# Side-chain replacements in a minibinder against a winged helix DNA-binding protein

The target was a winged helix DNA-binding protein from Hyphomicrobiales.

Target sequence: MENERSRSRETIGQIITNVARLWRRTANERLDRCGLSHAMAMPLLALWQLGREARQGAVAEQAGLEGPSLVRLIDLLVAEGLVARREDPSDRRAKIVSLTKEGEARMKTINAVLAELRHELVSLIGDEELETASAVLRRIQTELANKLGDG

Starting minibinder sequence: SDDSEDEIFINLLIFHDFLLYLKEQRLKRFKRENPGASEEEIKAFEEYLNKEMREAMRDTVRSYQ

A model of the two together, with the target as the first chain:
Amino acid sequence: MENERSRSRETIGQIITNVARLWRRTANERLDRCGLSHAMAMPLLALWQLGREARQGAVAEQAGLEGPSLVRLIDLLVAEGLVARREDPSDRRAKIVSLTKEGEARMKTINAVLAELRHELVSLIGDEELETASAVLRRIQTELANKLGDG
Amino acid sequence: SDDSEDEIFINLLIFHDFLLYLKEQRLKRFKRENPGASEEEIKAFEEYLNKEMREAMRDTVRSYQ
């Protein structure tokens, strides 16, 4: 008689893949209800990480965006009232960008949405069950990392 | 908008959520293990954690490029 342990060995990879996809989809649907375009969110996140104010070039580097693409997205964020832009007093060719109070509030909302989703999902799982699952996933993660890099 | 770009963006936000949680846990541990730490020492450690978060995000973004 084939048991559930044998079936789990053959299905765990599909389960991991599906969980990741469903988590992303659920997060995306919740963030869409906040009314924020995904393209605009990357410069906003980068600016939050840089301490709410930074040179435009630093934002581009943090967000992994080319300069012209960043300029267009910053223009949109300024039009939405989420970011302000000003000249650097010491160098008029340099632009300083900062989060407005509305931009800060939007980032706090994004952070809360993701944290709430995570808490909702894990609160359904008992501590022992979660620790066991986590240990299994960490072993798989470690083995995959070894296969991709220097062990 | 490209679906794969949306997937990358959402992955980065989920990773950001993890990094925020990790920062808060390390900051709590620092305060607990260093009850005599001054406000300046706590602030310096938080800035160190913020720098590590920025680097982790930047490295992750580059991995998609």
């Amino acid at each position: 008689m084939e048991n559930e342990r044998s079936r789990s060995r053959e299905t765990i990879g599909q389960i991991i893949t599906n969980v990741a996809r469903l988590w992303r989809r659920t997060a995306n649907e919740r963030l869409d209800r906040c009314g924020l375009s995904h393209a605009m969110a990357m410069p906003l996140l980068a600016l939050w990480q840089l301490g709410r104010e930074a040179r435009q070039g630093a934002v581009a580097e943090q967000a992994g965006l080319e300069g012209p693409s960043l300029v267009r997205l910053i223009d949109l964020l300024v039009a939405e009232g989420l970011v302000a832009r000003r000249e650097d007093p010491s160098d008029r060719r340099a632009k300083i960008v900062s989060l407005t109070k509305e931009g800060e509030a939007r980032m706090k909302t994004i952070n809360a949405v993701l944290a709430e989703l995570r808490h909702e999902l894990v609160s359904l799982i008992g501590d022992e069950e979660l620790e066991t699952a986590s240990a299994v996933l960490r072993r798989i993660q470690t083995e995959l990392a070894n296969k991709l890099g220097d062990g | 908008s490209d679906d794969s770009e949306d997937e990358i963006f959402i992955n980065l936000l989920i990773f950001h959520d993890f990094l925020l949680y990790l920062k808060e846990q390390r900051l709590k541990r620092f305060k607990r293990e260093n009850p005599g730490a001054s406000e300046e020492e706590i602030k310096a450690f938080e800035e160190y954690l913020n720098k590590e978060m920025r680097e982790a995000m930047r490295d992750t973004v580059r991995s998609y490029q």

All structures and binding outcomes here were computed predictions, and none was backed by an experiment.

## 1. Tryptophan in place of Asp17

The design with tryptophan in place of Asp17 was predicted to be a far weaker binder than the starting sequence, which remained the working design. From the binder's first helix, Asp17 had rested against target Leu114 and formed a salt bridge with target Arg118. With tryptophan, the complex could not be modelled reliably. A bulky, uncharged ring probably suited this spot poorly, since it offered the arginine no side-chain oxygen to bond with.

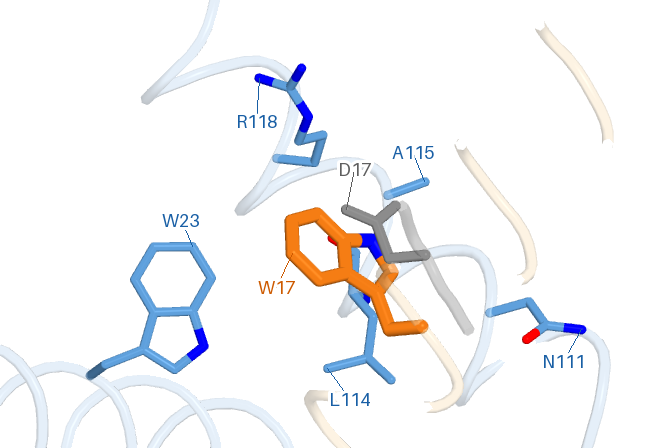
Tryptophan (orange) in place of binder Asp17 (gray), with target Trp23, Asn111, Leu114, Ala115 and Arg118 in blue. In every panel, a dashed line is a polar contact in that particular model; only those that persist from model to model count as bonds in the text.

## 2. Serine in place of Leu13

Serine in place of Leu13 reduced the predicted affinity and was not kept. The leucine, in the first helix, had lain against target Leu45 and Ile110, whereas the serine design had no dependable placement on the target. A small hydroxyl side chain was presumably a poor cover for that hydrophobic patch.

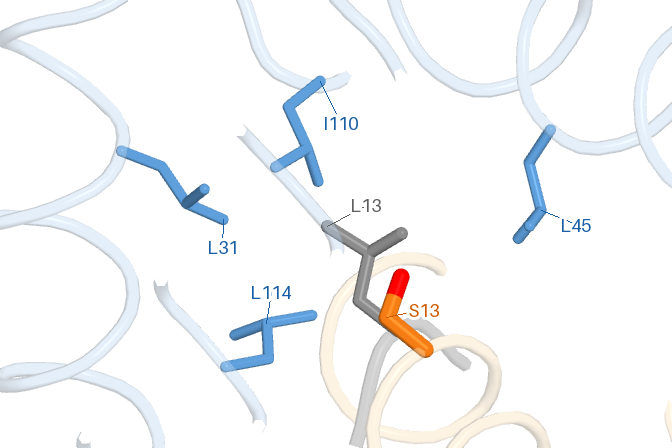
Serine in place of binder Leu13, near target Leu31, Leu45, Ile110 and Leu114.

## 3. Lysine in place of Arg62

The binder received lysine in place of Arg62, and the computed result was essentially no change in binding. Neither side chain made lasting contact with the target from this second-helix position, and both were positively charged. The working design kept arginine.

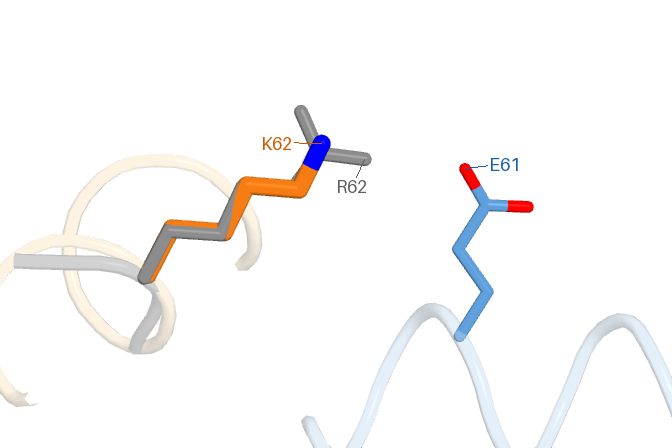
Lysine in place of binder Arg62, with target Glu61.

## 4. Leucine in place of Asp6

With leucine in place of Asp6, predicted binding was much like that of the working design. Early in the first helix, the aspartate had hydrogen-bonded to target His38. Leucine gave up that bond but still touched His38 and also reached target Asn28, so added packing may have offset the loss. Asp6 was retained.

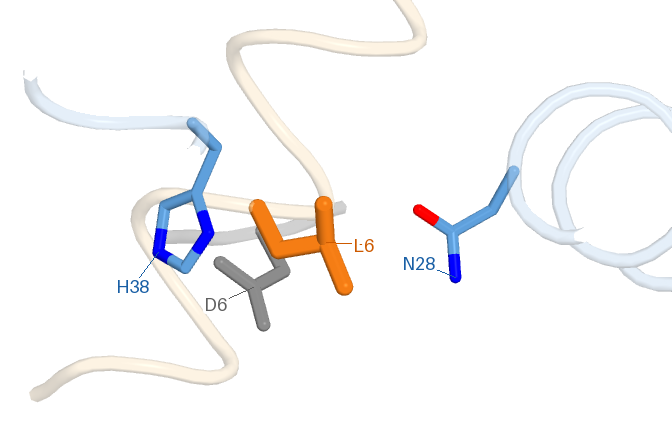
Leucine in place of binder Asp6, beside target Asn28 and His38.

## 5. Leucine in place of Ile14 and arginine in place of Tyr21

Leucine in place of Ile14, together with arginine in place of Tyr21, lowered the modelled affinity, and both were dropped. In the first helix, Ile14 had sat against target Trp23 and Arg24, while Tyr21 had only grazed target Arg118. No trustworthy arrangement emerged for the new complex. Altered branching at position 14 or charge repulsion near Arg118 could have been responsible, but their effects could not be separated.

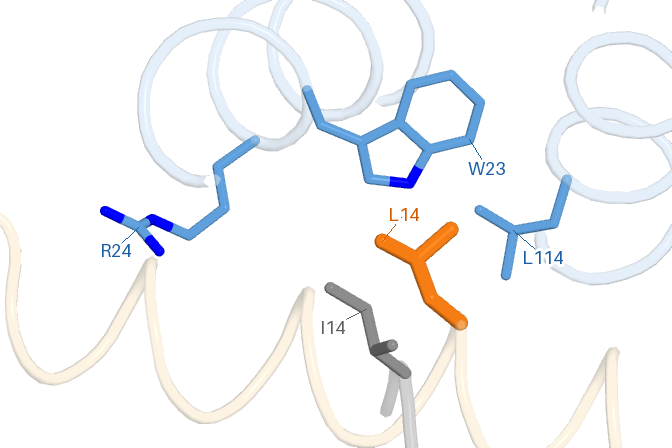
Leucine in place of binder Ile14, with target Trp23, Arg24 and Leu114.

## 6. Leucines in place of Glu7 and Phe9

Leucines were put in place of Glu7 and Phe9 in the first helix, with no appreciable change in expected binding. Leu7 leaned on target Arg24, which the glutamate had scarcely reached. Leu9 met target His38, Ala41 and Met42 just as phenylalanine had, suggesting that this surface did not demand an aromatic ring. Neither replacement was carried forward.

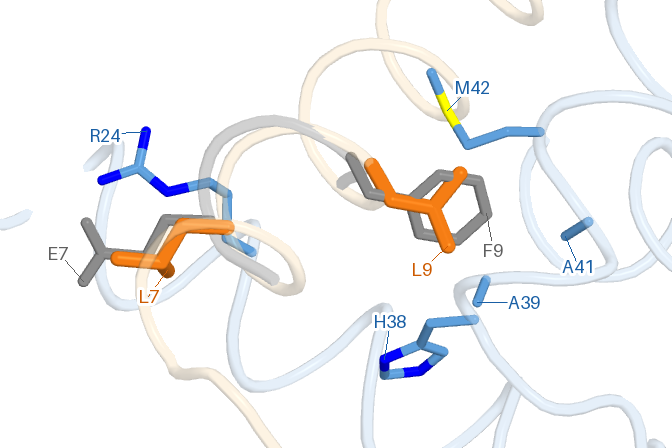
Leucines in place of binder Glu7 and Phe9, with target Arg24, His38, Ala39, Ala41 and Met42.

## 7. Serine in place of Asp17

The design with serine in place of Asp17 was predicted to bind about as well as the working design, and was not adopted. Serine stayed against target Leu114 and exchanged the salt bridge to target Arg118 for hydrogen bonds, including one through the backbone. A polar partner for the arginine thus seemed sufficient, even without a negative charge.

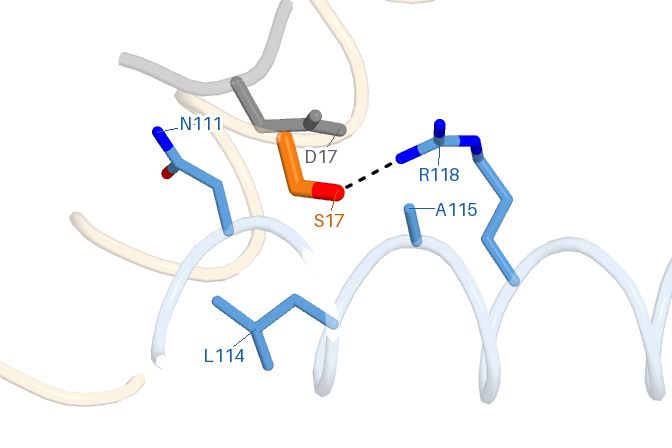
Serine in place of binder Asp17, near target Asn111, Leu114, Ala115 and Arg118.

## 8. Valine in place of Leu13

Valine in place of Leu13 was neutral for computed affinity, so leucine stayed. The shorter side chain touched target Leu114 instead of target Leu45 and Ile110. Set beside serine at the same position, this suggested that hydrophobic character mattered more than the exact partners.

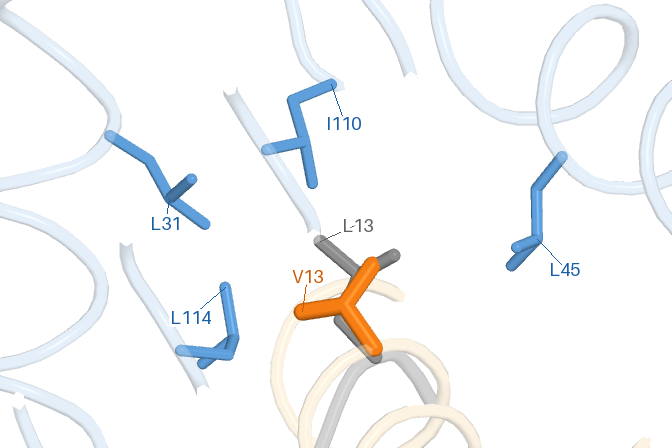
Valine in place of binder Leu13, among target Leu31, Leu45, Ile110 and Leu114.

## 9. Asparagine in place of Glu7 and aspartate in place of Leu13

The binder took asparagine in place of Glu7 and aspartate in place of Leu13, and predicted binding declined steeply. Glu7 had only brushed target Arg24, whereas Leu13 had covered target Leu45 and Ile110. The new contacts were too uncertain to describe. Burying a charge among hydrophobic side chains is costly, making aspartate the likelier cause, although it was not tested alone. The pair was discarded.

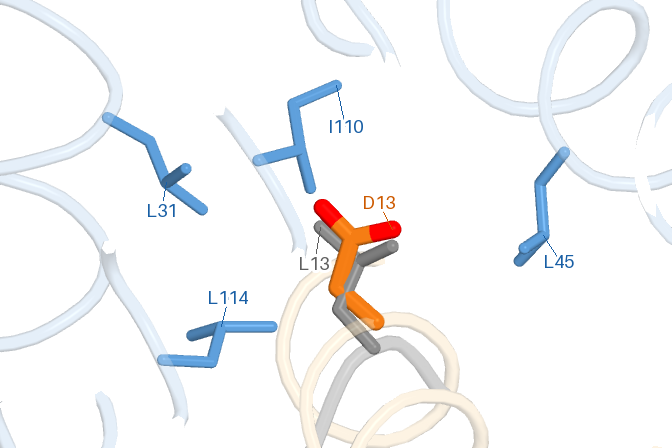
Aspartate in place of binder Leu13, laid onto the earlier design's pose, with target Leu31, Leu45, Ile110 and Leu114.

## 10. Tryptophan in place of Ile14

The design with tryptophan in place of Ile14 was modelled as a weaker binder than the working design and was set aside. Isoleucine had fitted against target Trp23 and Arg24, but the new design settled into no convincing position. The space there may have been too tight for an indole ring.

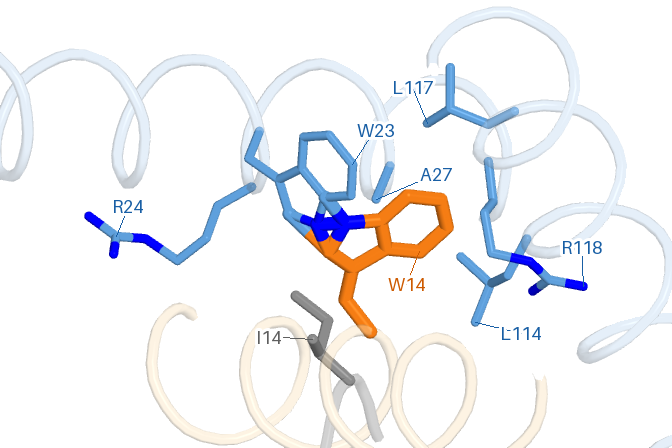
Tryptophan in place of binder Ile14, with target residues including Trp23, Arg24 and Ala27.

## 11. Lysine in place of Arg58

Lysine in place of Arg58 left the predicted affinity about where it was. From the second helix, both side chains lay along target Glu61 and Gln62. A hydrogen bond to Gln62 gave way to a salt bridge with Glu61, while binder Leu12 lost touch with target Met42. These shifts apparently balanced, and the working design kept Arg58.

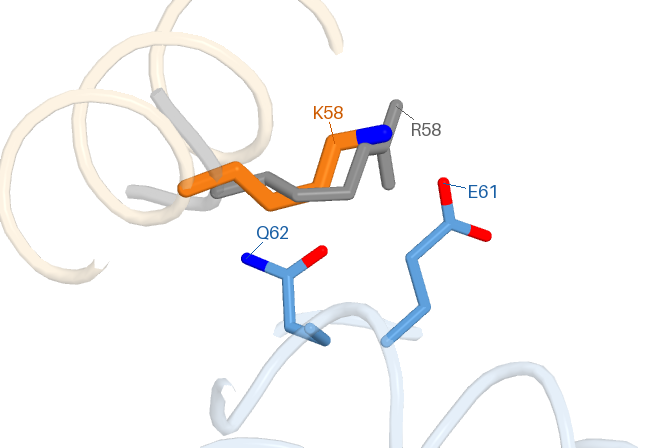
Lysine in place of binder Arg58, beside target Glu61 and Gln62.

## 12. Phenylalanine in place of Met57

Phenylalanine was put in place of Met57, and the outcome was a large improvement in predicted binding. This became the working design. The methionine, in the second helix, had touched only target Gln49. Phenylalanine kept that contact and extended to target Leu45, plausibly because its broad, rigid ring covered the hydrophobic side chain better than a flexible chain could.

Contacts also shifted along the first helix. Binder Phe9 gained target Ala39 and Leu65 while leaving Ala41, binder Ile10 moved from target Asn28 to Ala27, and binder Leu13 lost target Ile110. Some of the benefit may therefore have come from a reseating of the binder.

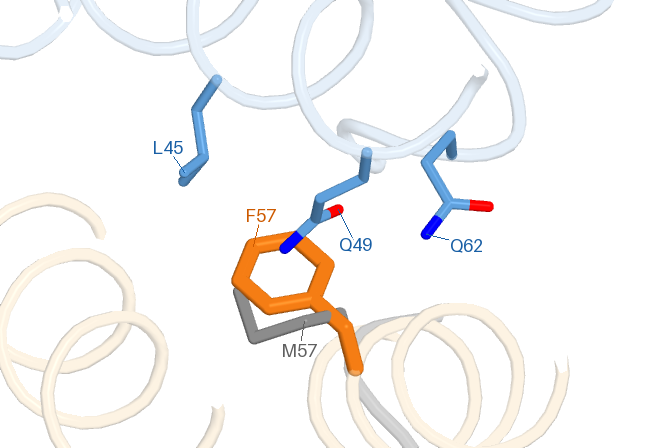
Phenylalanine in place of binder Met57, with target Leu45, Gln49 and Gln62.

## 13. Phenylalanine in place of Tyr21

With phenylalanine in place of Tyr21, computed binding was comparable to that of the new working design. Either ring rested on target Arg118, so the tyrosine hydroxyl appeared dispensable. Binder Leu13 lost a contact with target His38 at no evident cost. Tyr21 stayed.

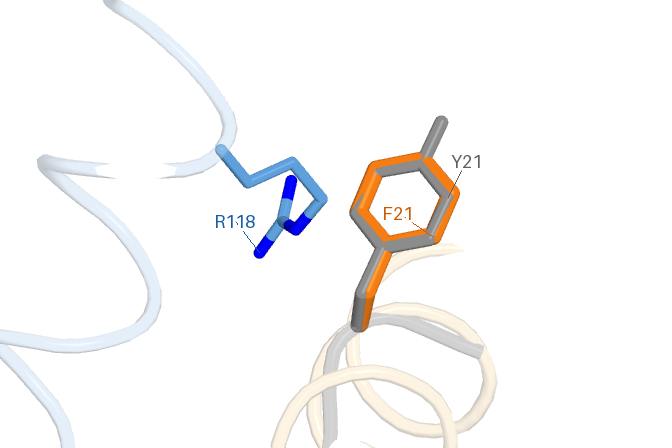
Phenylalanine in place of binder Tyr21, next to target Arg118.

## 14. Tryptophan in place of Phe18

Tryptophan in place of Phe18 enhanced the predicted affinity and joined Phe57 in the working design. Phe18, in the first helix, had made no persistent contact, whereas the larger indole reached target Trp23, Arg118 and Val122. Elsewhere, binder His16 gained target Gln49, binder Ile10 returned from target Ala27 to Asn28, and binder Glu7 lost a salt bridge with target Arg24. The gain could have arisen from these wider adjustments as well as from the ring's own contacts.

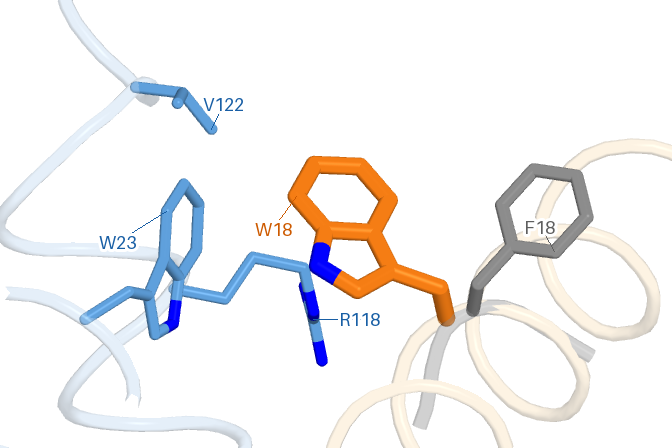
Tryptophan in place of binder Phe18, with target Trp23, Arg118 and Val122.

## 15. Isoleucine in place of Gln25

The binder was given isoleucine in place of Gln25, and expected binding stayed level. Neither residue engaged the target consistently from this point late in the first helix, so the added hydrophobic surface presumably had no partner there. The replacement was not kept.

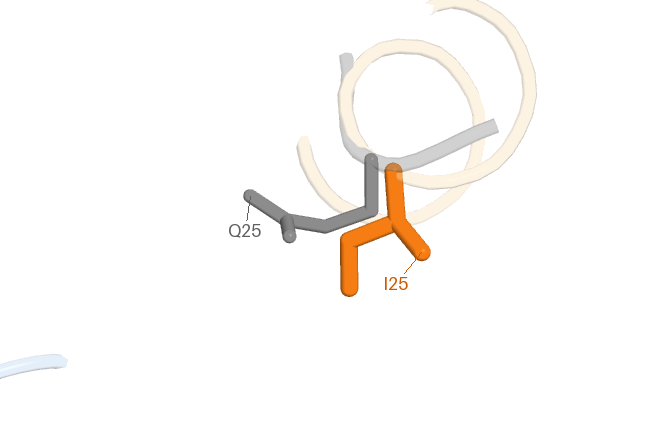
Isoleucine in place of binder Gln25, with no target residue near enough to show.

## 16. Leucine in place of Asp17

The design with leucine in place of Asp17 was predicted to bind far more weakly than the working design, which kept aspartate. Asp17 had formed a salt bridge with target Arg118 and a hydrogen bond to the backbone of target Ala115. Leucine still touched target Leu114 and Arg118 but made neither polar interaction. Binder Trp18 also lost target Val122, although binder Phe57 gained target Met42. Since serine had been tolerated earlier and tryptophan had not, the position seemed to need a small polar group.

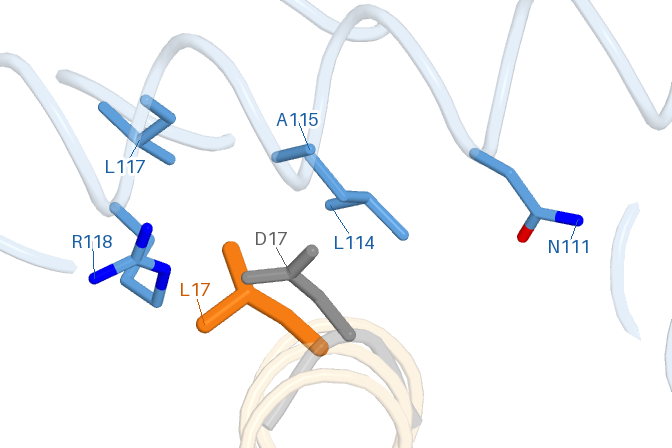
Leucine in place of binder Asp17, near target Asn111, Leu114, Ala115, Leu117 and Arg118.

## 17. Methionines in place of Phe9 and Leu20

Methionines in place of Phe9 and Leu20 were together neutral for modelled affinity, and neither was retained. Met9 preserved the contacts with target His38, Ala39 and Met42 but no longer reached Leu65. Farther along the first helix, Met20 kept target Asn111 and added Trp48. Binder Leu13 and Trp18 lost target Ala41 and Val122, respectively. Gains and losses may have cancelled, or each may have been minor.

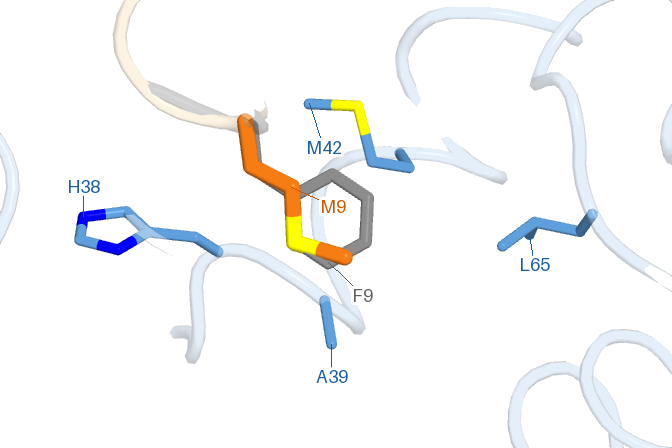
Methionine in place of binder Phe9, with target His38, Ala39, Met42 and Leu65.

## 18. Glutamate in place of Trp18

Glutamate was put in place of Trp18, and predicted binding hardly changed. The indole's packing against target Trp23, Arg118 and Val122 dwindled to a glancing contact with Arg118. Binder His16 gained target Trp48 and binder Asp17 settled against target Ala115, while binder Ile14 lost target Arg24. The contacts did not readily explain this tolerance, which cautioned against crediting tryptophan's earlier benefit to its packing alone. The working design kept Trp18.

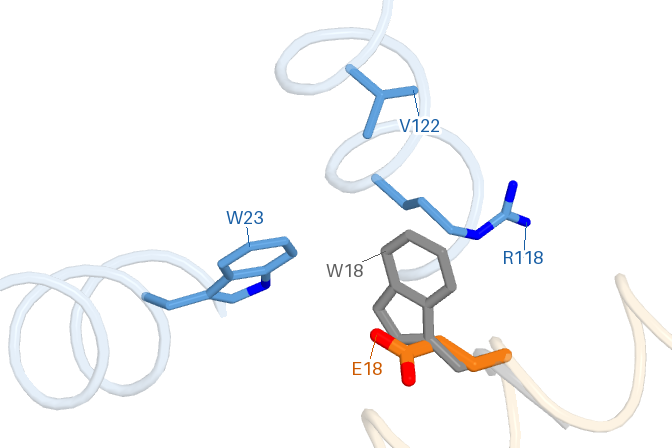
Glutamate in place of binder Trp18, with target Trp23, Arg118 and Val122.

## 19. Leucine in place of Asp3 and lysine in place of Glu55

The design with leucine in place of Asp3 and lysine in place of Glu55 was predicted to be a stronger binder than the working design, and both replacements were kept. Neither original residue had held a stable contact. Leu3, in the loop before the first helix, just skimmed target Arg24, and Lys55, in the second helix, found no regular partner.

Binder Asn11 switched from packing against target Arg24 to hydrogen bonding with it, while binder Ile14 lost Arg24 and binder Arg58 lost target Glu61. The new bond or the binder's reduced negative charge might have helped, but the contacts gave no clear explanation, and neither replacement could be credited alone.

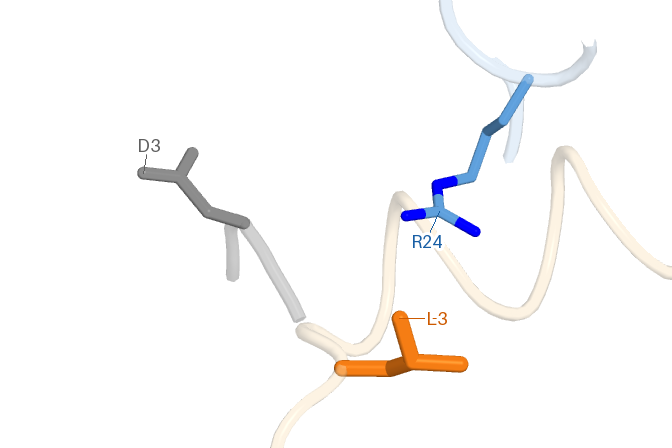
Leucine in place of binder Asp3, with the old binder laid onto the new pose, near target Arg24.

## The resulting design and what the predictions favored

The best design overall was design 19, which carried Leu3, Trp18, Lys55 and Phe57. It was predicted to bind far better than the starting sequence, and its interface was modelled with confidence.

Final sequence: SDLSEDEIFINLLIFHDWLLYLKEQRLKRFKRENPGASEEEIKAFEEYLNKEMRKAFRDTVRSYQ

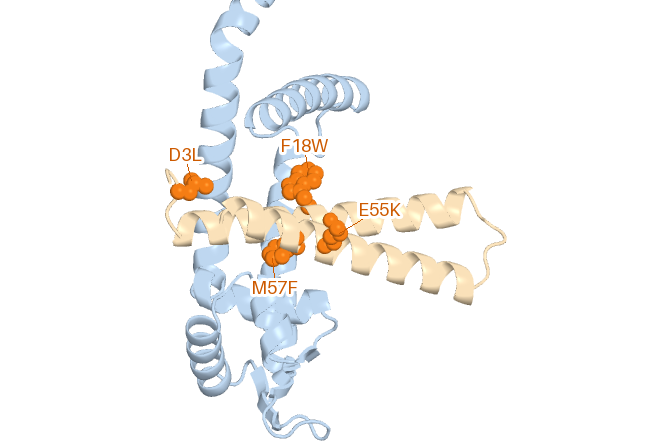
The whole final complex, with the target pale blue, the binder pale orange and the side chains that differ from the start as orange spheres.

The predictions favored an interface carried mainly by the binder's first helix. Position 13 needed a hydrophobic side chain, with leucine or valine serving, and in the final design it faced target Leu31, His38, Ala41, Met42 and Leu45. Isoleucine suited position 14 beside target Trp23. Position 9, against target His38 and Met42, accepted leucine or methionine in paired replacements as well as phenylalanine. Position 17 called for a small polar residue, aspartate or serine, able to bond with target Arg118. At position 18, tryptophan outperformed phenylalanine, although glutamate did about as well as tryptophan.

On the second helix, the predictions strongly favored phenylalanine over methionine at position 57, against target Leu45 and Gln49, and accepted arginine or lysine at position 58 near target Gln62. Binder Leu3 and Lys55 were favored as a pair. Binder Ile10, His16 and Arg54 also lay in the interface, but their preferences went untested.

The choices to avoid, by these predictions, were bulky hydrophobic residues at position 17, serine and probably aspartate at position 13, tryptophan at position 14, and the combination of Leu14 with Arg21. Overall, the modelled target favored a binder that covered the hydrophobic surface around its Leu45 while keeping a polar partner for its Arg118.